# Mutating a minibinder against Prostate and testis expressed protein 4

The target was Prostate and testis expressed protein 4, from Hystricomorpha.

Target sequence: MGVLAQVRHKQGLDKKGSEKIHTSEHPVKKMYTLLLLSFSLLGLREVRSLRCNTCIYSQQSRCMQGEGFCLAKNDEACATIYYYKSNEHLYSTHMCKYRCKEEHGRRGDLMRVTMCCYKNLCNIA

Starting binder: NPNLEKLIEAQQFYTIYEKLLQKLQRRAEQGEDDEFMQKFIARVKAAMEAIQAEIDELEELLQ

Predicted structure:
């Protein structure tokens, strides 16, 4: 009755598997761990490009010439430089600007204000 | 008088920043009112405060 019920079967029970089967604990686990870390670093490097408006000059909130955009490099911001004469706005320029600093100053009869911003297309006319 | 020239220039920049502030405030009223815009407005206001302090100092020197 029960004698044959339990076929001890020889299903590959050469369980010296400790020796034949790479447990994959040493080299393969390290490789997967390194690959996962590498992919995580690549994901962290996923580009968050800052896109800025470009314009050779703008007046009355319109780009009059050279409308476009640029991708800000490291240490660049979106910038607008406003030019005034006699308290009247003459024109502005828009660009990606290396080490942009918010500042103002006079140059002859022109007064200049530089503004920096760090959001996509934030330097609008 | 060089202090008078500096005072006039400071008053001109105050007016320029005031016009810029009004433009930004209008954009905020029209829907661009987020944390970025509020920080931007705050920086413009801080610049105006610094210019006002310069104006006050120059006016005292010119007495």
């Amino acid at each position: 009755m029960g004698v044959l019920a339990q076929v001890r079967h020889k299903q590959g029970l050469d369980k010296k598997g400790s020796e034949k089967i790479h447990t994959s604990e040493h080299p393969v686990k390290k490789m997967y761990t390194l690959l996962l870390l590498s992919f995580s670093l690549l994901g962290l490097r996923e580009v968050r490009s800052l896109r800025c408006n470009t314009c050779i000059y703008s007046q009355q909130s319109r780009c009059m010439q050279g409308e476009g955009f640029c991708l800000a490099k490291n240490d660049e911001a979106c910038a607008t430089i406003y030019y005034y004469k006699s308290n009247e706005h003459l024109y502005s320029t828009h660009m990606c600007k290396y080490r942009c600093k918010e500042e103002h100053g006079r140059r002859g009869d022109l007064m200049r204000v530089t503004m920096c911003c760090y959001k996509n297309l934030c330097n609008i006319a | 008088n060089p202090n008078l020239e500096k005072l006039i220039e400071a008053q001109q920049f105050y007016t320029i920043y005031e016009k810029l502030l009004q433009k930004l405030q209008r954009r905020a009223e029209q829907g661009e009112d987020d944390e970025f815009m509020q920080k931007f407005i705050a920086r413009v206001k801080a610049a105006m405060e610094a210019i006002q302090a310069e104006i006050d100092e120059l006016e005292e020197l010119l007495q």

Nothing here was measured in a lab: both the structures and the rankings of variants are computed predictions.

## F36E

The binder's F36, in its second helix, rested against the target's C117, K119 and C122. With glutamate there, the variant ranked better and became the running best. E36 kept only the contact with K119. An acid plausibly suits the surroundings of that positive lysine, although no salt bridge appeared.

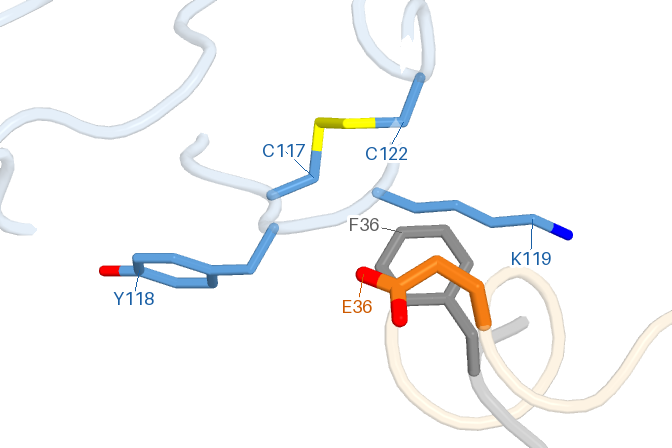
F36E beside the target's C117, Y118, K119 and C122, with the old side chain gray, the new one orange and target residues blue. These views use one predicted model apiece and draw its polar contacts as dashes; the description keeps to bonds found in a majority of the models.

## F13H and K23F

In the binder's first helix, F13 lay across the target's H104, G105, M111 and V113, while K23 only grazed S61, Y82 and A125. This pair ranked far worse. The complex could not be placed with confidence. A polar histidine may fit that partly greasy patch poorly, but K23F could also be responsible.

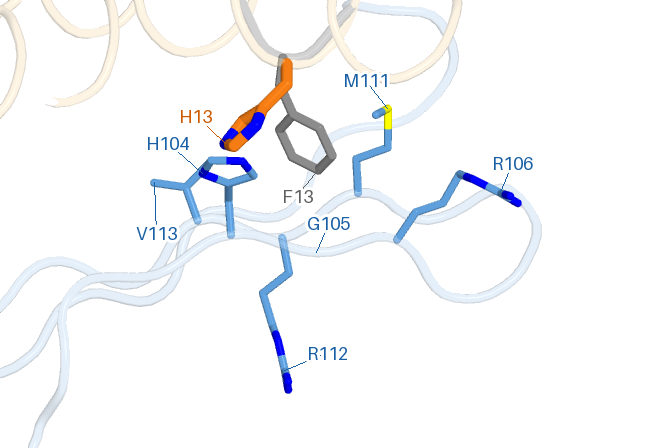
F13H near the target's H104, G105, M111 and V113, with the variant laid onto the earlier design's pose.

## V44Y

V44, in the second helix, only just reached the target's M115. Tyrosine left the ranking about the same, and the running best stayed. Y44 did settle against M115, and the binder's F40 reached the target's C117, but the added contact brought no clear benefit.

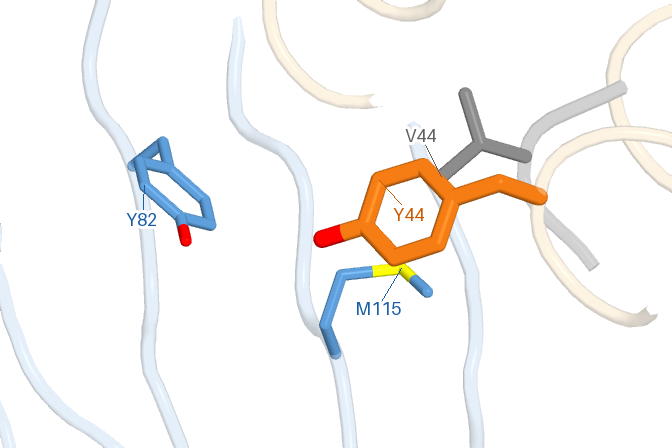
V44Y with the target's Y82 and M115.

## F13V and F40Y

These mutations shrank F13 on its patch around the target's H104 and added a hydroxyl to F40, which leaned on the target's M115. The variant ranked far worse. V13 kept H104 and M111 but lost G105 and V113, while Y40 spread onto C116 and C117. The binder's E9 gained the target's M111, and E36 left K119. Either mutation could have caused the drop.

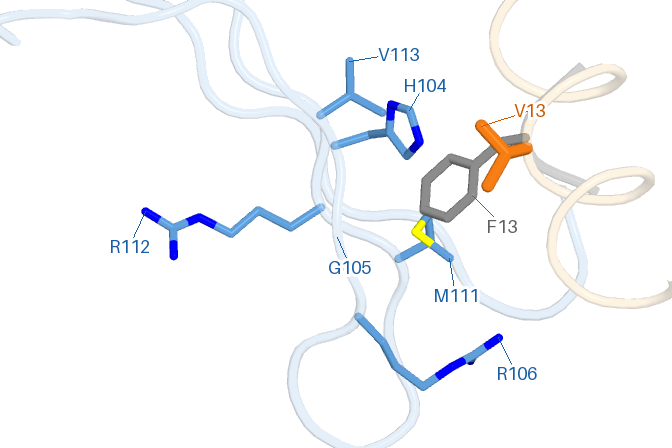
F13V among the target's H104, G105, M111 and V113.

## Y17L

The first helix's Y17 hydrogen-bonded to the target's H104 and pressed against both H104 and V113. Leucine alone ranked far worse. No reliable binding arrangement emerged. Leucine is shorter and has no polar tip, so it may have been unable to engage the histidine.

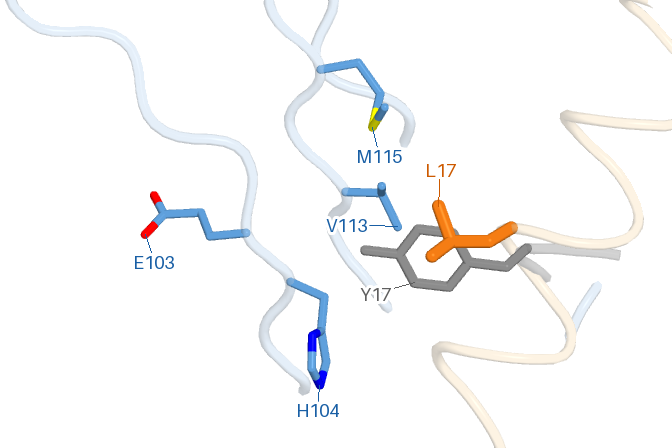
Y17L near the target's E103, H104, V113 and M115.

## F13Y and R27I

Here F13, over the target's H104 patch, gained a hydroxyl, and R27, against the target's I124, became isoleucine. Together they ranked worse. Y13 retained its contacts and added hydrogen bonds to the backbone of the target's G105 and R106, and I27 still touched I124. The contacts do not explain the decline.

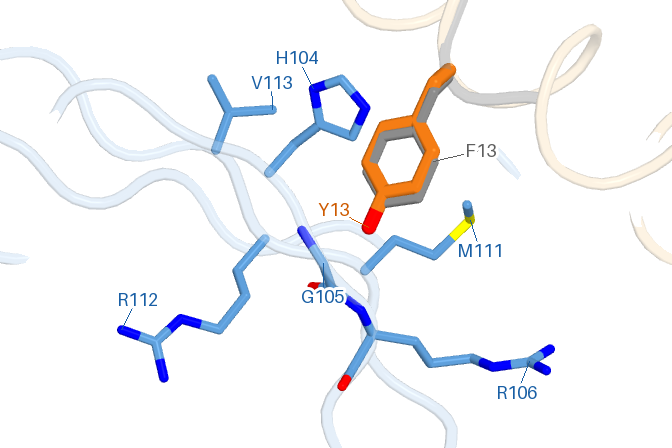
F13Y beside the target's H104, G105, R106, M111 and V113.

## E36D and I51L

Both mutations were conservative changes in the second helix, where E36 touched the target's K119 and I51 touched H104. The result ranked worse. D36 formed a salt bridge with K119, but L51 hardly reached H104. That looser fit, or aspartate's weaker preference for helices, might have outweighed the new charge pair.

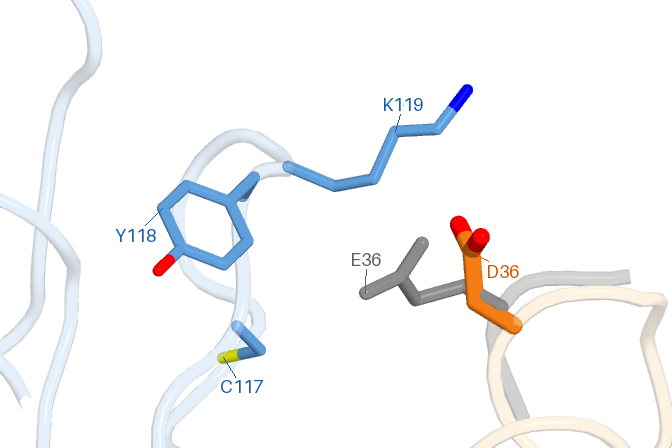
E36D next to the target's C117, Y118 and K119.

## Y17F and R43L

Y17 supplied a hydrogen bond to the target's H104. R43, in the second helix, made a salt bridge with the target's E102 and a hydrogen bond to the C116 backbone. Replacing both ranked far worse. The prediction gave no trustworthy pose. Neither new side chain can make those polar bonds, a likely cause, though their shares cannot be separated.

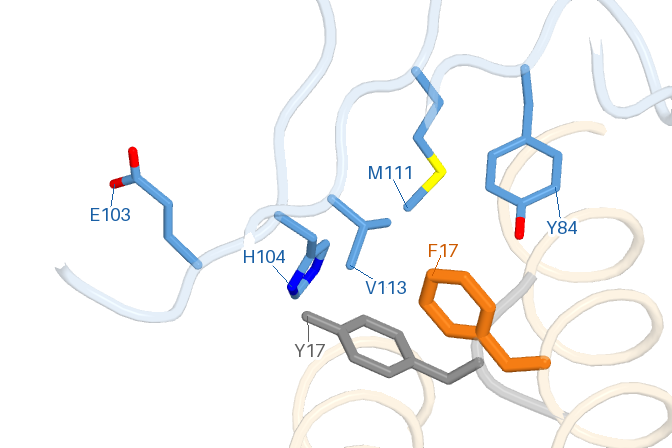
Y17F near the target's Y84, H104, M111 and V113.

## K19Q and L20I

Midway along the first helix, K19 hydrogen-bonded to the backbone of the target's N87, and L20 sat against Y82 and M115. This variant ranked better, and both mutations joined F36E in the running best.

Q19 lay against the target's Y84 and hydrogen-bonded to it, while I20 touched Y82 and V113. Farther away, the binder's R27 bonded to the target's C122 backbone, D34 closed against K119, and F40 reached C117. The pair may have seated the whole binder more snugly, but neither mutation was tested alone.

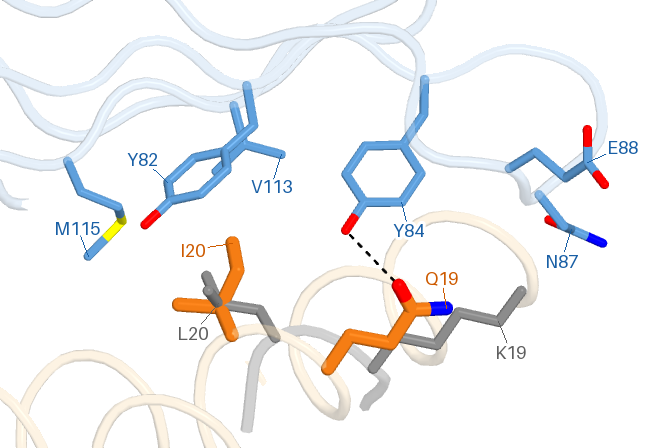
L20I and K19Q with the target's Y82, Y84, N87, V113 and M115.

## R27L

R27 now both touched the target's I124 and hydrogen-bonded to the C122 backbone. With leucine, the binder ranked worse. L27 kept I124 but could not make the bond. The binder's Q19 also switched its hydrogen bond from the target's Y84 to the N87 backbone, and F40 lost C117. As with isoleucine earlier, a purely greasy side chain seemed an incomplete substitute for arginine.

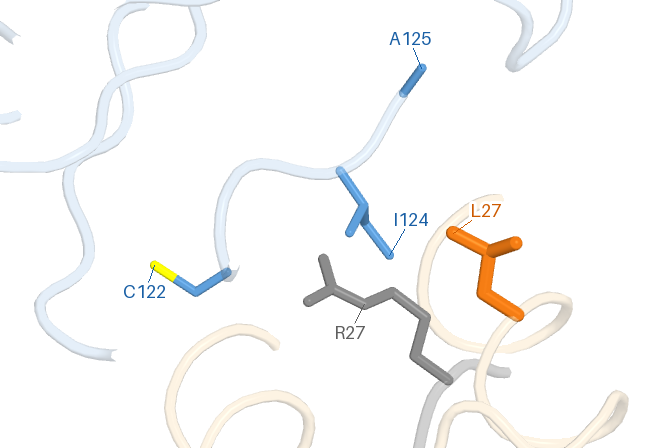
R27L beside the target's C122, I124 and A125.

## E9Y and F13H

E9, early in the first helix, formed a salt bridge with the target's R106, and F13 covered the neighboring H104 patch. The double mutant ranked far worse. Its position on the target was uncertain. Histidine at 13 had now accompanied this result twice, which casts suspicion on it, but losing E9's charge could matter too.

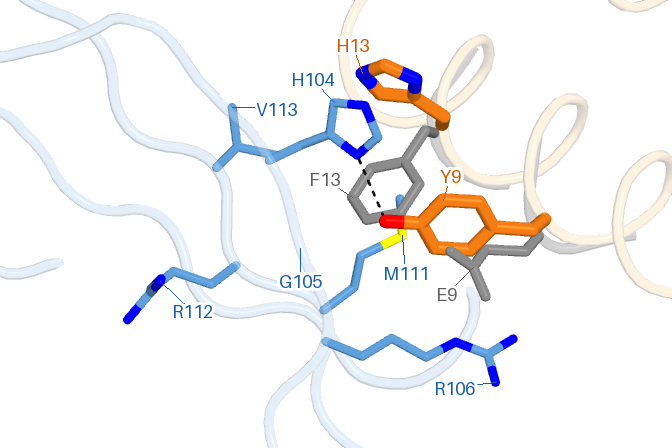
F13H and E9Y near the target's H104, G105, R106, M111 and V113.

## F13E and D34N

This variant put a charge in place of F13, on the target's H104 patch, and removed one from D34, a loop residue salt-bridged to the target's K119. It ranked far worse. The binder adopted a different pose, with E13 paired to the target's R106 and N34 just brushing Y118. Charge on a partly nonpolar patch and the lost K119 bridge could each have encouraged the move.

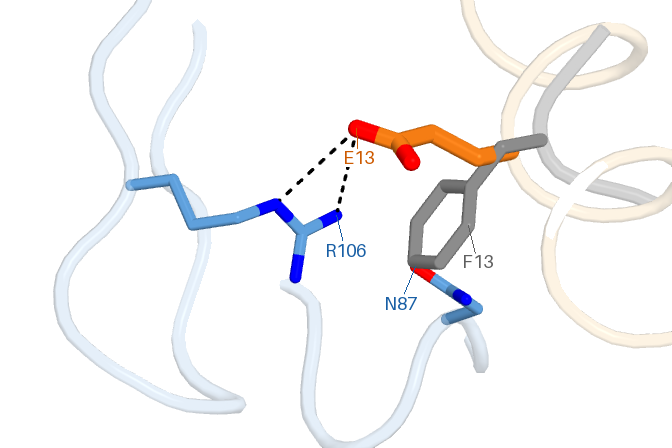
F13E with the target's N87 and R106, with the old binder laid onto the new pose.

## I16L and K23P

I16 nestled against the target's Y84 and M111, and K23 now hydrogen-bonded to the A125 backbone. Changing these two first-helix residues ranked far worse. L16 kept its partners and added N87, whereas P23 had no consistent contact. The binder's Q19 and R27 lost their hydrogen bonds, and D34 loosened from the target's K119. Proline disrupts helices, making it the likelier culprit, though it was not isolated.

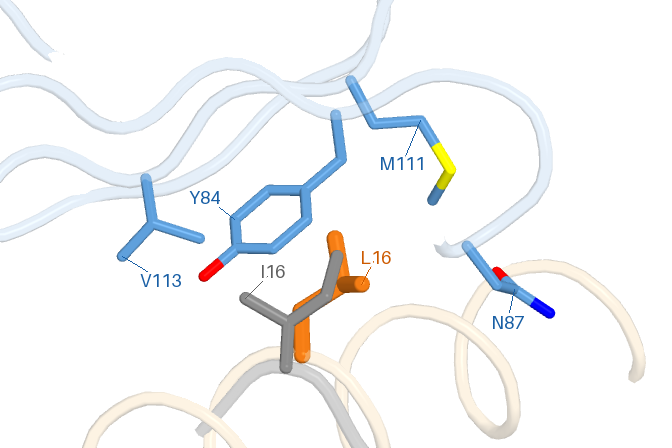
I16L among the target's Y84, N87, M111 and V113.

## F13T

This time F13, spanning the target's H104, G105, M111 and V113, changed alone. Threonine ranked about the same and was not carried forward. T13 touched only H104. The binder's Q12 lost the target's M111, but E9 gained it, T15 reached N87 and Y17 reached M115, perhaps compensating. The ring was therefore dispensable here, so its loss cannot simply explain the earlier drops.

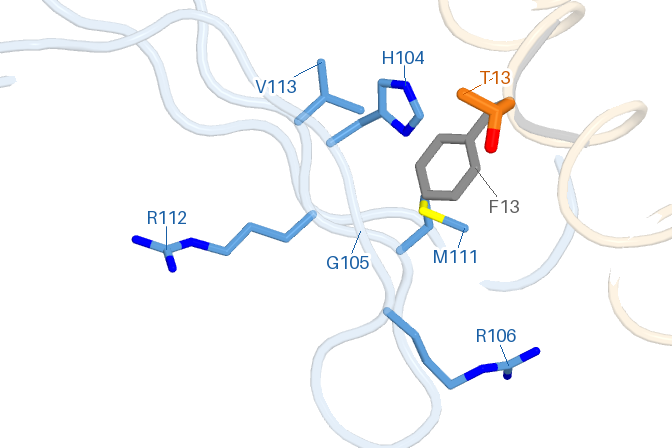
F13T with the target's H104, G105, M111 and V113.

## I51V

I51 rested on the target's H104. Trimming it to valine made no real difference to the ranking, and isoleucine stayed. V51 scarcely met H104, suggesting that this contact mattered little. That also weakens lost H104 contact as an explanation for the E36D and I51L result.

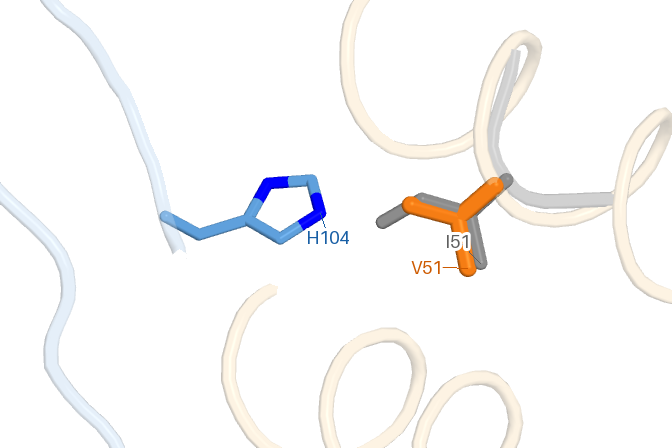
I51V beside the target's H104.

## I16E and E36H

I16 lay against the target's Y84 and M111, and E36 against K119. With glutamate and histidine in their respective places, the variant ranked far worse. No dependable pose was found. Burying an acid against tyrosine and methionine would probably be costly, and removing the acid near K119 may have contributed.

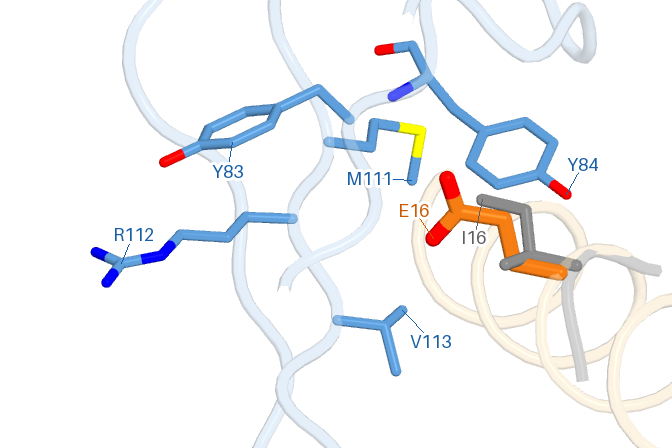
I16E near the target's Y84, M111 and V113, with the variant laid onto the earlier design's pose.

## Y17F and D34E

These mutations removed the hydroxyl of Y17, which bonded to the target's H104, and lengthened D34, which paired with K119. The combination ranked worse. F17 still touched H104 and V113 without the bond, but E34 found no stable partner. The binder's K23 and R27 lost their bonds to the target's backbone, and Q19 traded Y84 for N87. Keeping the charge at 34 did not preserve its salt bridge, though either mutation could explain the ranking.

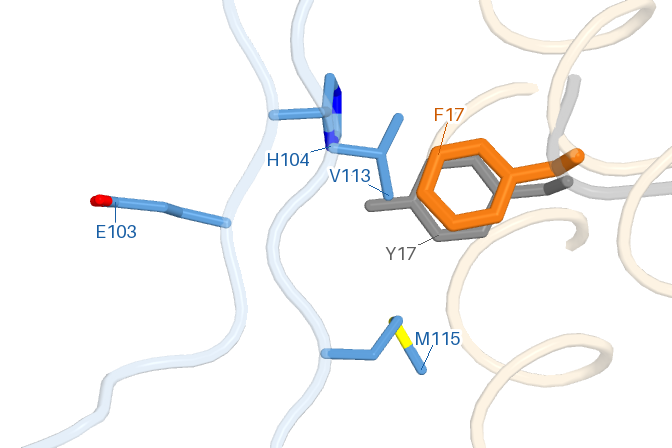
Y17F beside the target's E103, H104, V113 and M115.

## Y17K

Y17, hydrogen-bonded to the target's H104 and touching V113, became lysine. The ranking held roughly level, so tyrosine stayed. K17 lay against H104 without a hydrogen bond, and both it and the binder's I20 were out of contact with V113. Neither the ring nor the bond was therefore essential. A long side chain with a polar end may be what tyrosine and lysine offer and leucine lacks.

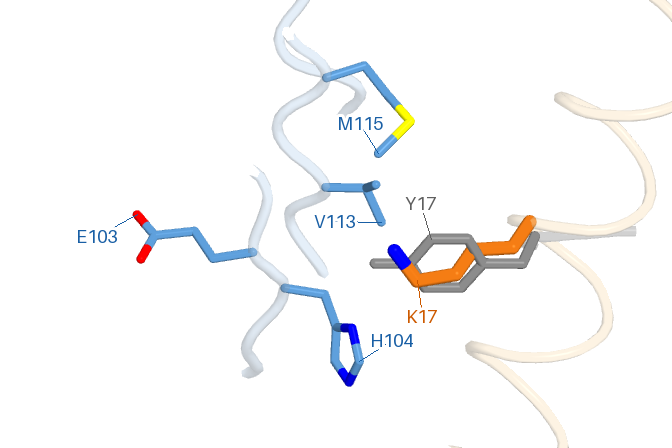
Y17K near the target's E103, H104, V113 and M115.

## The final design and what the target wants

The best design carried F36E, K19Q and L20I. It ranked far better than the start, with a confidently predicted interface.

Final binder: NPNLEKLIEAQQFYTIYEQILQKLQRRAEQGEDDEEMQKFIARVKAAMEAIQAEIDELEELLQ

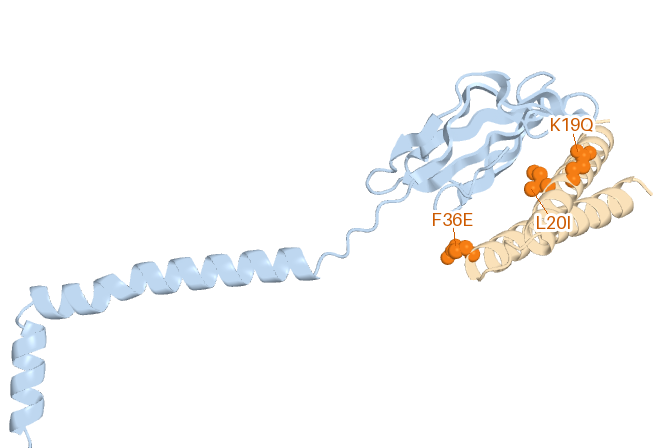
The whole final complex, with the target pale blue, the binder pale orange and side chains that differ from the start as orange spheres.

The predictions favor an unbroken first helix laid across the target's Y82, Y84, H104, M111 and V113. On the binder, that means nonpolar side chains at 16 and 20, with I20 and Q19 favored as a pair. Phenylalanine or threonine served at 13, and tyrosine or lysine at 17. In the second helix, F40 covered the target's M115 and C117, while extra bulk at 44 or less at 51 changed little.

Around this core, the favored design placed the binder's E9 by the target's R106, R43 by E102, and D34 and E36 by K119, with K23 and R27 bonding to the backbone near the target's C-terminus. Of these, only E36 and R27 were supported by single mutations.

The predictions argue most directly against leucine at binder positions 17 and 27. Paired mutations also warn, less conclusively, against histidine or glutamate at 13, an acid at 16, proline at 23, and replacing D34 or R43.